# Designing a nanobody against ribonuclease VapC

The target is the bacterial ribonuclease VapC.

Target sequence: MIVVDTSVWIDWFQNKSTPQVTTLDDIGDLTDVLIGDIILLEILQGERSDKLAAAIHSRLKRFGFVPMLTPELAVKAAANYRKLRGLGKTVRKTADLIIGTYCIEHGHKLLQNDRDFQPMADHLGLQLA

Starting nanobody, numbered sequentially along the chain: QVQLVESGGGSVQAGGSLRLSCAASGSTSKIHLFGWFRQAPGKEREGVAALNKFLDVTYYADSVKGRFTVSLDNAKNTVYLQMNSLKPEDTALYYCAAALEYRGEEFSPEQYDYWGQGTQVTVSA

Backbone model:
Amino acid sequence: MIVVDTSVWIDWFQNKSTPQVTTLDDIGDLTDVLIGDIILLEILQGERSDKLAAAIHSRLKRFGFVPMLTPELAVKAAANYRKLRGLGKTVRKTADLIIGTYCIEHGHKLLQNDRDFQPMADHLGLQLA
Amino acid sequence: QVQLVESGGGSVQAGGSLRLSCAASGSTSKIHLFGWFRQAPGKEREGVAALNKFLDVTYYADSVKGRFTVSLDNAKNTVYLQMNSLKPEDTALYYCAAALEYRGEEFSPEQYDYWGQGTQVTVSA
Repeated sequence: MIVVDTSVWIDWFQNKSTPQVTTLDDIGDLTDVLIGDIILLEILQGERSDKLAAAIHSRLKRFGFVPMLTPELAVKAAANYRKLRGLGKTVRKTADLIIGTYCIEHGHKLLQNDRDFQPMADHLGLQLA
Repeated sequence: QVQLVESGGGSVQAGGSLRLSCAASGSTSKIHLFGWFRQAPGKEREGVAALNKFLDVTYYADSVKGRFTVSLDNAKNTVYLQMNSLKPEDTALYYCAAALEYRGEEFSPEQYDYWGQGTQVTVSA
């Protein structure tokens, strides 16, 4: 499965020409694409009106929605943070740590345009799409 | 790459109606946003209506809400502005505009990549 990060979704709605938007557009089976609840929150909180948020939410319903944070995942994410700190690395955003840990634990690839994920790819086995 | 040609302008009495058309040609499948702007003499160009083609969402300036309707005929690549209950203050040169990206500024001229030459609307008392 492929988890698509918030910034790629925003670029997709804006019709920006980026490699990540091209990769997303080229996915033939939409059931391969997952939207985490934290990612959905970040997409919708950025909209200036209820009307726009509803239109975007409606457009996204064709993809799979998944909850990302559980107590079990939180323990693993915290351990991942400490492991990276011991290597002199950090993930700056808690949301990114959760997203990256979710992808590692479920064997999902992450489609992203955010270097905050790079330490997790380099050291924790996060697979980038 | 995209050409826009407006038509349908003219003179009407206050309370009347006009329908403006904007025929798009060229790389029209890439158009993400259409906009309608107007410019009265001595005033800045202002946005009046817009249509986000991807989300199927319409936007209206407060001064025209309930009176103007923007719509799109995909088969003809033509966007329309139906103007009802026209007032003398609606007198302006009306422009059609198109954008390949939507950056959240539907009423800003800087949002748009392509412009028509304009069609005059005159509303007499």

All structures and binding effects here are model predictions, so experiments might show something different.

## 1. Is predicted binding gained or reduced with L55M?

Reduced. In the parent sequence, Leu55 of the binder's CDR2 loop rests against the target's Phe13, Ala55 and Ile56. Methionine is also hydrophobic but is unbranched and more flexible, so it may fill this patch less snugly. The candidate has no reliable pose to confirm that.

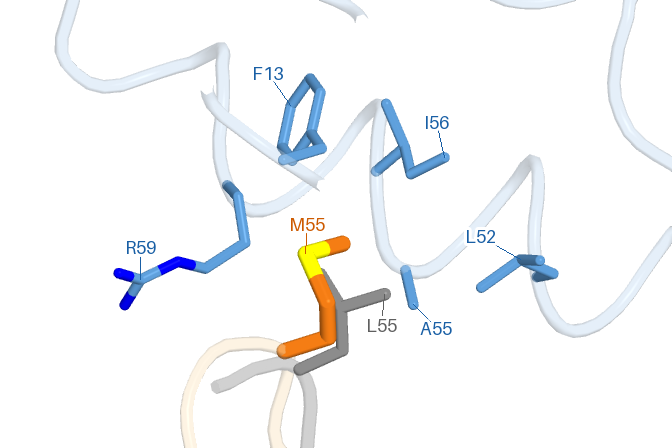
L55M near the target's Phe13, Ala55 and Ile56, with the old side chain gray, the new one orange and target residues blue. In every panel, a dashed line is a polar contact in that particular model; the discussion ignores those that don't recur across predictions.

## 2. Is H32F/F54Y/E101Y a favourable change in the model?

No, it is strongly unfavourable. The binder's His32, in CDR1, hydrogen-bonds to the backbone of target Phe13, which a phenylalanine side chain cannot do. Binder Phe54 lies against the target's Trp12, Phe13 and Arg59, and Glu101, in CDR3, against target Lys16. With all three replaced and no dependable pose, no single cause stands out.

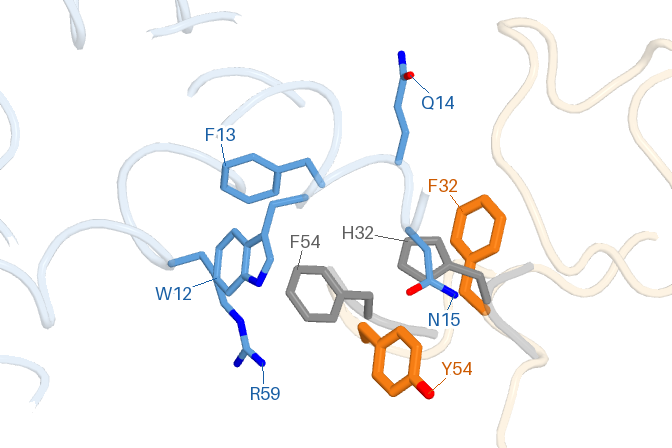
F54Y and H32F laid onto the parent's pose, near target Trp12, Phe13 and Asn15.

## 3. Does V57Y count as a predicted gain, a loss or neutral?

A gain. The binder's Val57, in CDR2, touches only target Lys51, whereas tyrosine also reaches Leu52. The broad ring probably covers more of this helix's nonpolar surface, including the hydrocarbon stem of the lysine. V57Y enters the parent sequence.

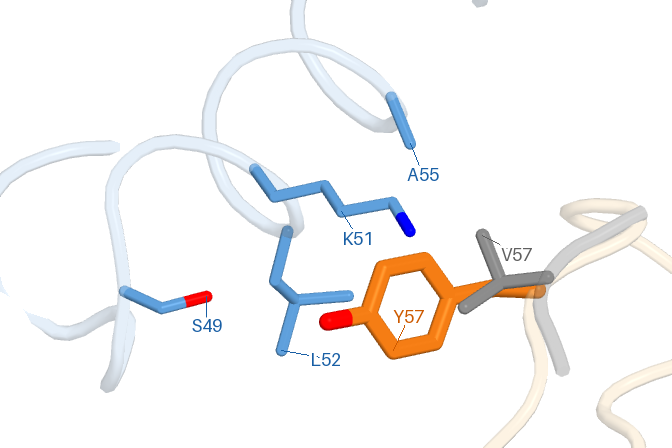
V57Y beside target Lys51, Leu52 and Ala55.

## 4. How does F54K change modelled binding?

It erodes it severely. The binder gives up an aromatic ring that sits against the target's Trp12, Phe13 and Arg59, and takes on a positive charge near that arginine. This parent sequence may have no way to compensate, though the candidate's placement is too uncertain to tell.

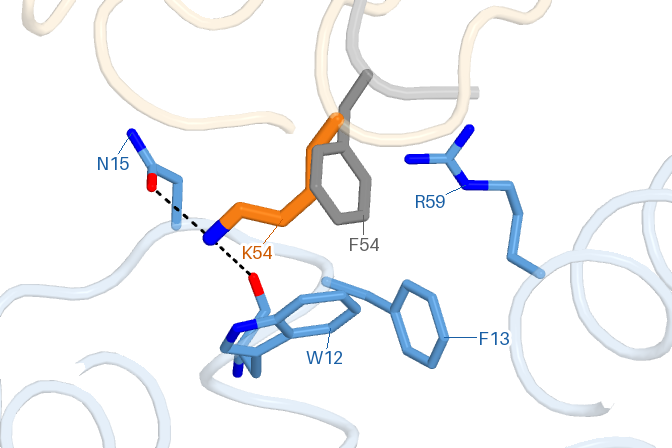
F54K with target Trp12, Phe13, Asn15 and Arg59.

## 5. Is predicted binding diminished with L100G?

No, it is about the same. Binder position 100, in CDR3, hydrogen-bonds to target Asn15 through its backbone, and glycine keeps that bond. The leucine side chain therefore seems to add little. The parent sequence retains Leu100.

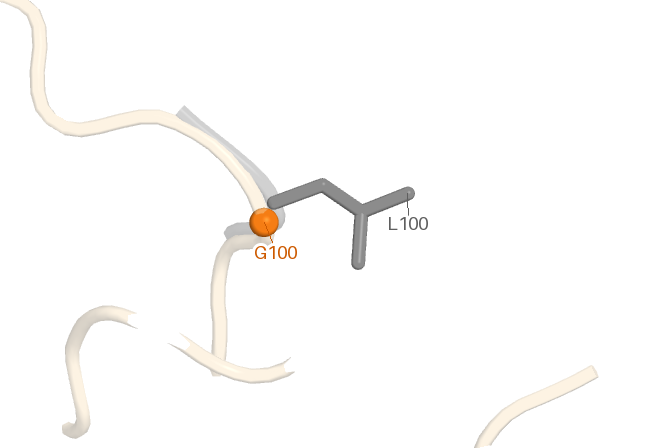
L100G, with no target residue close enough to be drawn.

## 6. Does F54I/Y57L/Y59F reduce the binder's predicted hold?

Yes, greatly. The binder loses the rings that meet target Trp12 and Phe13 from position 54, and Lys51 and Leu52 from position 57. Its Tyr59 only grazes target Arg48 and Leu52. Smaller aliphatic side chains may cover the two main patches poorly, but no credible pose emerges and the effects cannot be separated.

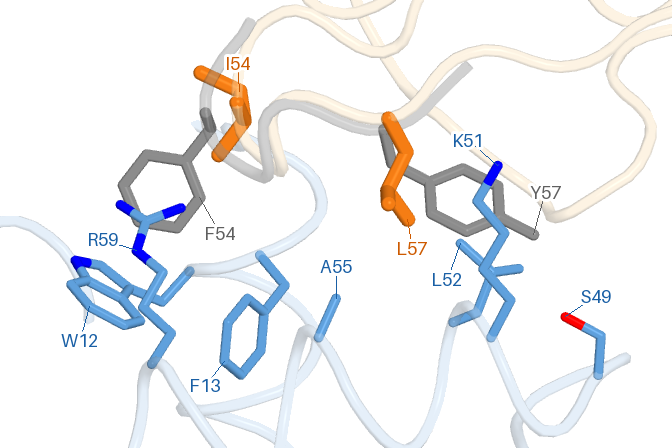
Y57L and F54I with target Trp12, Phe13, Lys51 and Leu52.

## 7. Is modelled binding gained or reduced with Y57V/F107L/Q111M?

Sharply reduced, with no trustworthy pose. Returning to valine undoes the earlier gain beside target Leu52. The binder's Phe107 and Gln111 make no lasting target contact, so contacts cannot explain any part they play. They might help support the shape of CDR3.

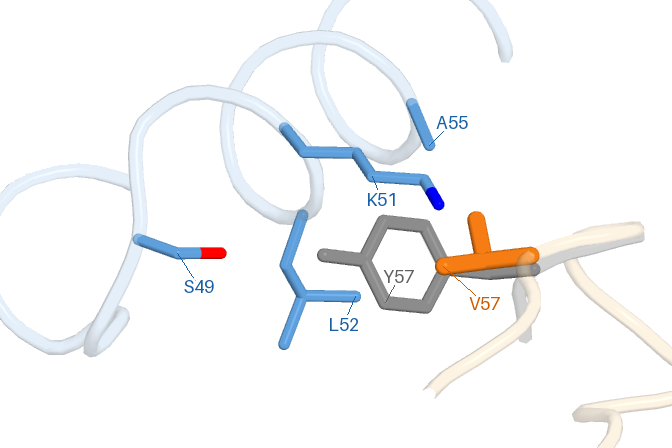
Y57V near target Lys51, Leu52 and Ala55.

## 8. Is H32N/E101S/Y102H predicted to be favourable?

No, it is highly unfavourable. The binder's Tyr102 hydrogen-bonds to target Arg48 and pairs backbone to backbone with Gln14. Histidine is shorter, as are the replacements for His32 and Glu101, which meet target Asn15 and Lys16. Several polar contacts may slip out of reach together, although the model cannot place this candidate reliably.

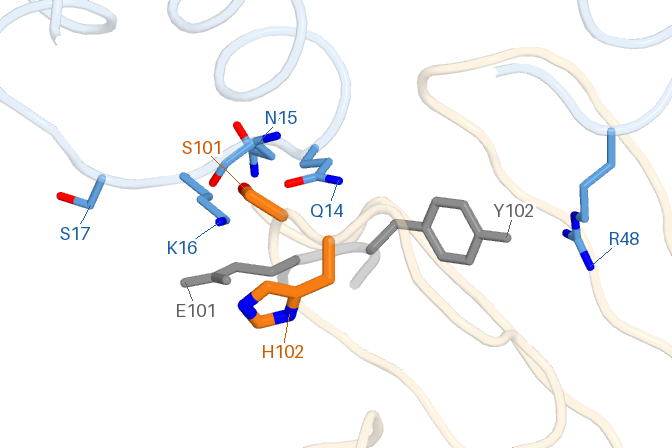
Y102H and E101S laid onto the parent's pose, near target Gln14, Lys16 and Arg48.

## 9. Is L55I/Y59F/L100M a gain, a loss or neutral in the model?

A gain. The binder's Ile55 keeps leucine's contacts with target Phe13 and Ile56 and adds Arg59. Nearby, binder Phe54 gains a backbone hydrogen bond to Arg59, and Tyr57 reaches target Ala55. Phe59 and Met100 behave like the residues they replace.

The new contacts suggest that isoleucine's branching seats CDR2 better, but no candidate tests it alone. All three mutations are carried forward.

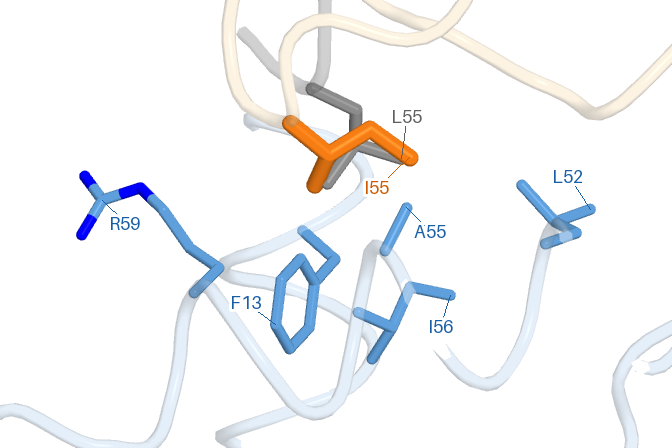
L55I with target Phe13, Ile56 and Arg59.

## 10. What does I55G/Y57F/F59M do to predicted binding?

It erodes it badly, leaving no convincing pose. Glycine removes the binder side chain that meets target Phe13, Ile56 and Arg59, and may loosen CDR2. Position 57 loses its hydroxyl and position 59 its ring. The missing isoleucine is a plausible cause, but the other two may contribute.

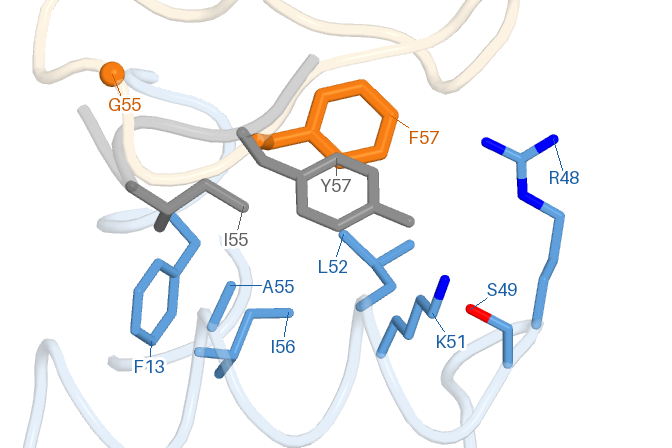
Y57F and I55G laid onto the parent's pose, near target Phe13, Leu52 and Ile56.

## 11. Is modelled binding diminished with F54K/G104D?

Yes, heavily. The binder's Lys54 touches target Trp12 and hydrogen-bonds to its backbone, but lacks the ring's packing against Phe13 and Arg59. Binder His32 loses its bond to target Phe13, and Ile55 loses Ile56 and Arg59. Asp104 gives up glycine's faint contact with target Arg48.

Binder Lys30 gains a backbone bond to target Asn15, while binder Lys65 comes close to the like-charged target Lys51. The lost packing probably outweighs the new bonds.

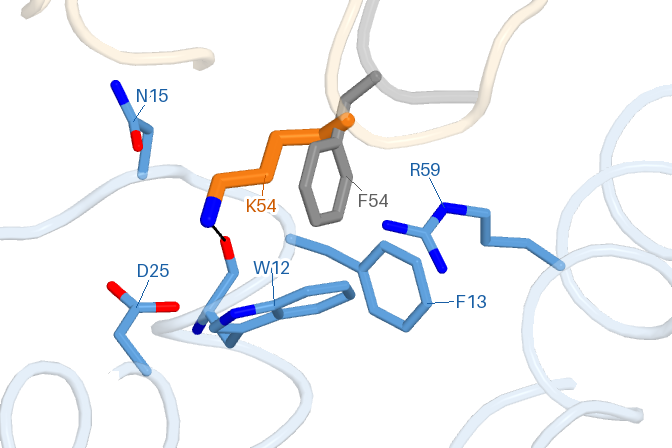
F54K with target Trp12, Phe13, Asn15 and Arg59.

## 12. Does H32L/F54K weaken the predicted hold on the target?

No, the hold becomes firmer. The binder's Leu32 gives up histidine's hydrogen bond and lies against target Gln14 and Asn15. Lys54 now packs against both Trp12 and Phe13 of the target and hydrogen-bonds to Asn15 and the Trp12 backbone, keeping its own backbone bond to Arg59. Binder Lys30 again bonds to Asn15.

Since F54K fares badly in both candidates that keep His32, the two positions appear coupled: leucine may let the lysine settle among its polar partners. Both mutations join the parent sequence.

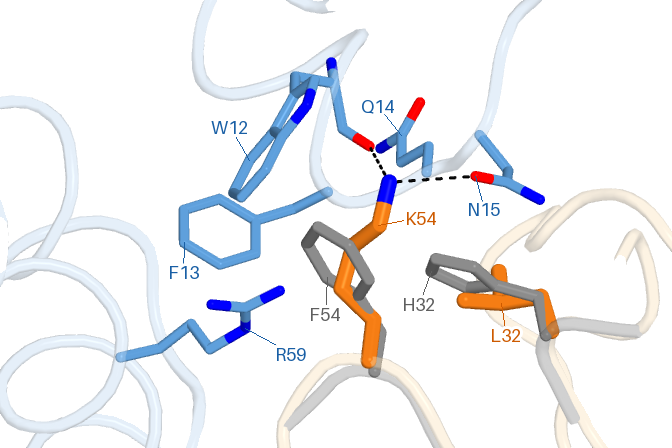
F54K and H32L with target Trp12, Phe13, Gln14 and Asn15.

## 13. Is predicted binding gained or reduced with K54F/E101D?

Greatly reduced. The binder's Phe54 regains its old packing but cannot make lysine's side-chain hydrogen bonds. The shorter Asp101 loses glutamate's salt bridge to target Lys16 and only brushes Gln14 and Asn15. Binder Leu32 and Tyr102 also lose contacts with Gln14, and Lys30 with Asn15, suggesting that the grip on this whole stretch loosens.

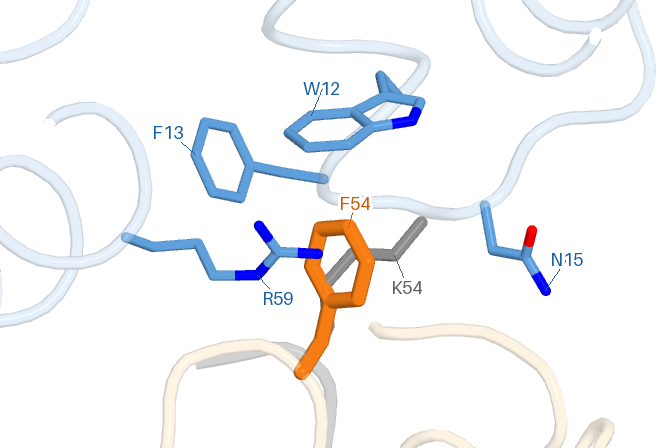
K54F with target Trp12, Phe13, Asn15 and Arg59.

## 14. Is E101D/G104D favourable for modelled binding?

It is roughly neutral. The binder's Asp101 again forfeits the Lys16 salt bridge, but it rests on target Asn15, and binder Tyr102 gains a backbone bond to Lys16. Asp104 makes no stable contact. The salt bridge thus seems replaceable, which points to K54F as the likelier source of the previous loss. Neither mutation is kept.

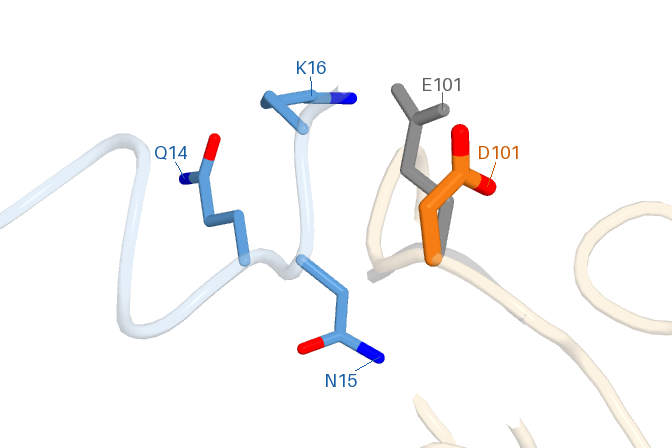
E101D with target Gln14, Asn15 and Lys16.

## 15. Does Y57K rate as a predicted gain, a loss or neutral?

A large loss. The binder's Tyr57 spans target Lys51, Leu52 and Ala55, whereas lysine scarcely reaches Lys51 and misses the others. The likely costs are lost nonpolar coverage and a positive charge beside another.

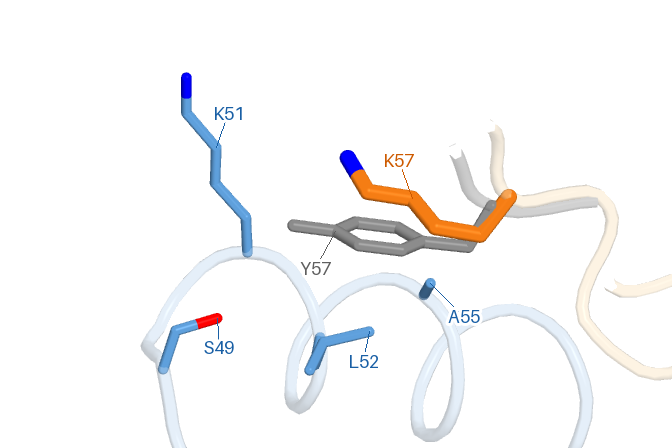
Y57K beside target Lys51, Leu52 and Ala55.

## 16. How does Y57S/E101V/Y102D alter predicted binding?

It weakens it drastically. The binder's small Ser57 only skims target Lys51 and Ala55, and Val101 cannot form the Lys16 salt bridge. Asp102 keeps its contacts with target Gln14 but loses the bond to Arg48, probably because it is too short despite its complementary charge. The three losses cannot be weighed separately.

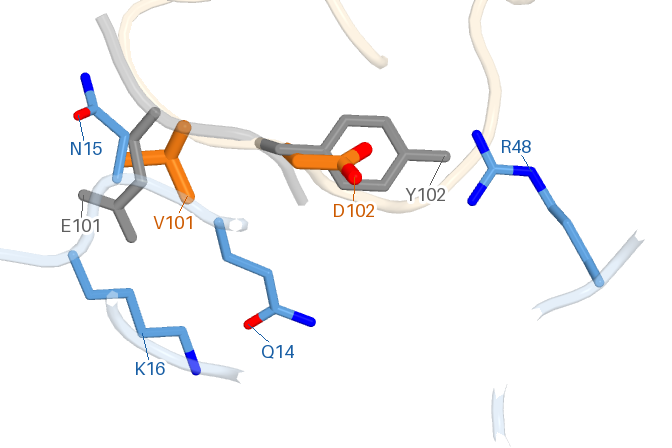
Y102D and E101V with target Gln14, Lys16 and Arg48.

## Which design is best, and what does this target favour?

The best is candidate 12, which differs from the start by H32L/F54K/L55I/V57Y/Y59F/L100M. It is predicted to bind far better than the starting nanobody, with moderate confidence in the modelled interface.

Final sequence: QVQLVESGGGSVQAGGSLRLSCAASGSTSKILLFGWFRQAPGKEREGVAALNKKIDYTFYADSVKGRFTVSLDNAKNTVYLQMNSLKPEDTALYYCAAAMEYRGEEFSPEQYDYWGQGTQVTVSA

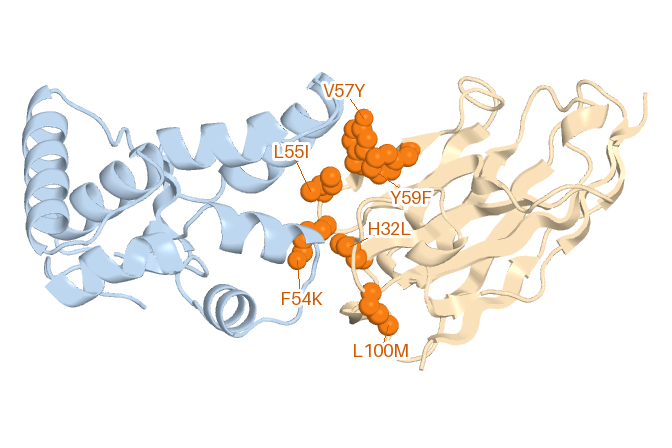
The whole final complex, with the target pale blue, the binder pale orange and side chains that differ from the start as orange spheres.

The predictions favour hydrophobic coverage of the target's helices: tyrosine at binder position 57 over Lys51, Leu52 and Ala55, and a branched residue such as isoleucine at 55 against Phe13, Ile56 and Arg59. Around the target's Trp12 to Asn15, they favour binder Lys54 paired with Leu32, combining packing with hydrogen bonds.

In CDR3, the best design keeps Tyr102 against target Gln14 and Arg48, and Glu106, which is never varied, in a salt bridge with Arg48. Position 100 works through its backbone and tolerates different side chains, while 101 can accept either acidic residue.

The predictions argue against lysine or small residues at 57, methionine at 55, and Lys54 alongside His32. Glycine at 55 and shorter residues at 102 also look risky, though they are tested only with other mutations.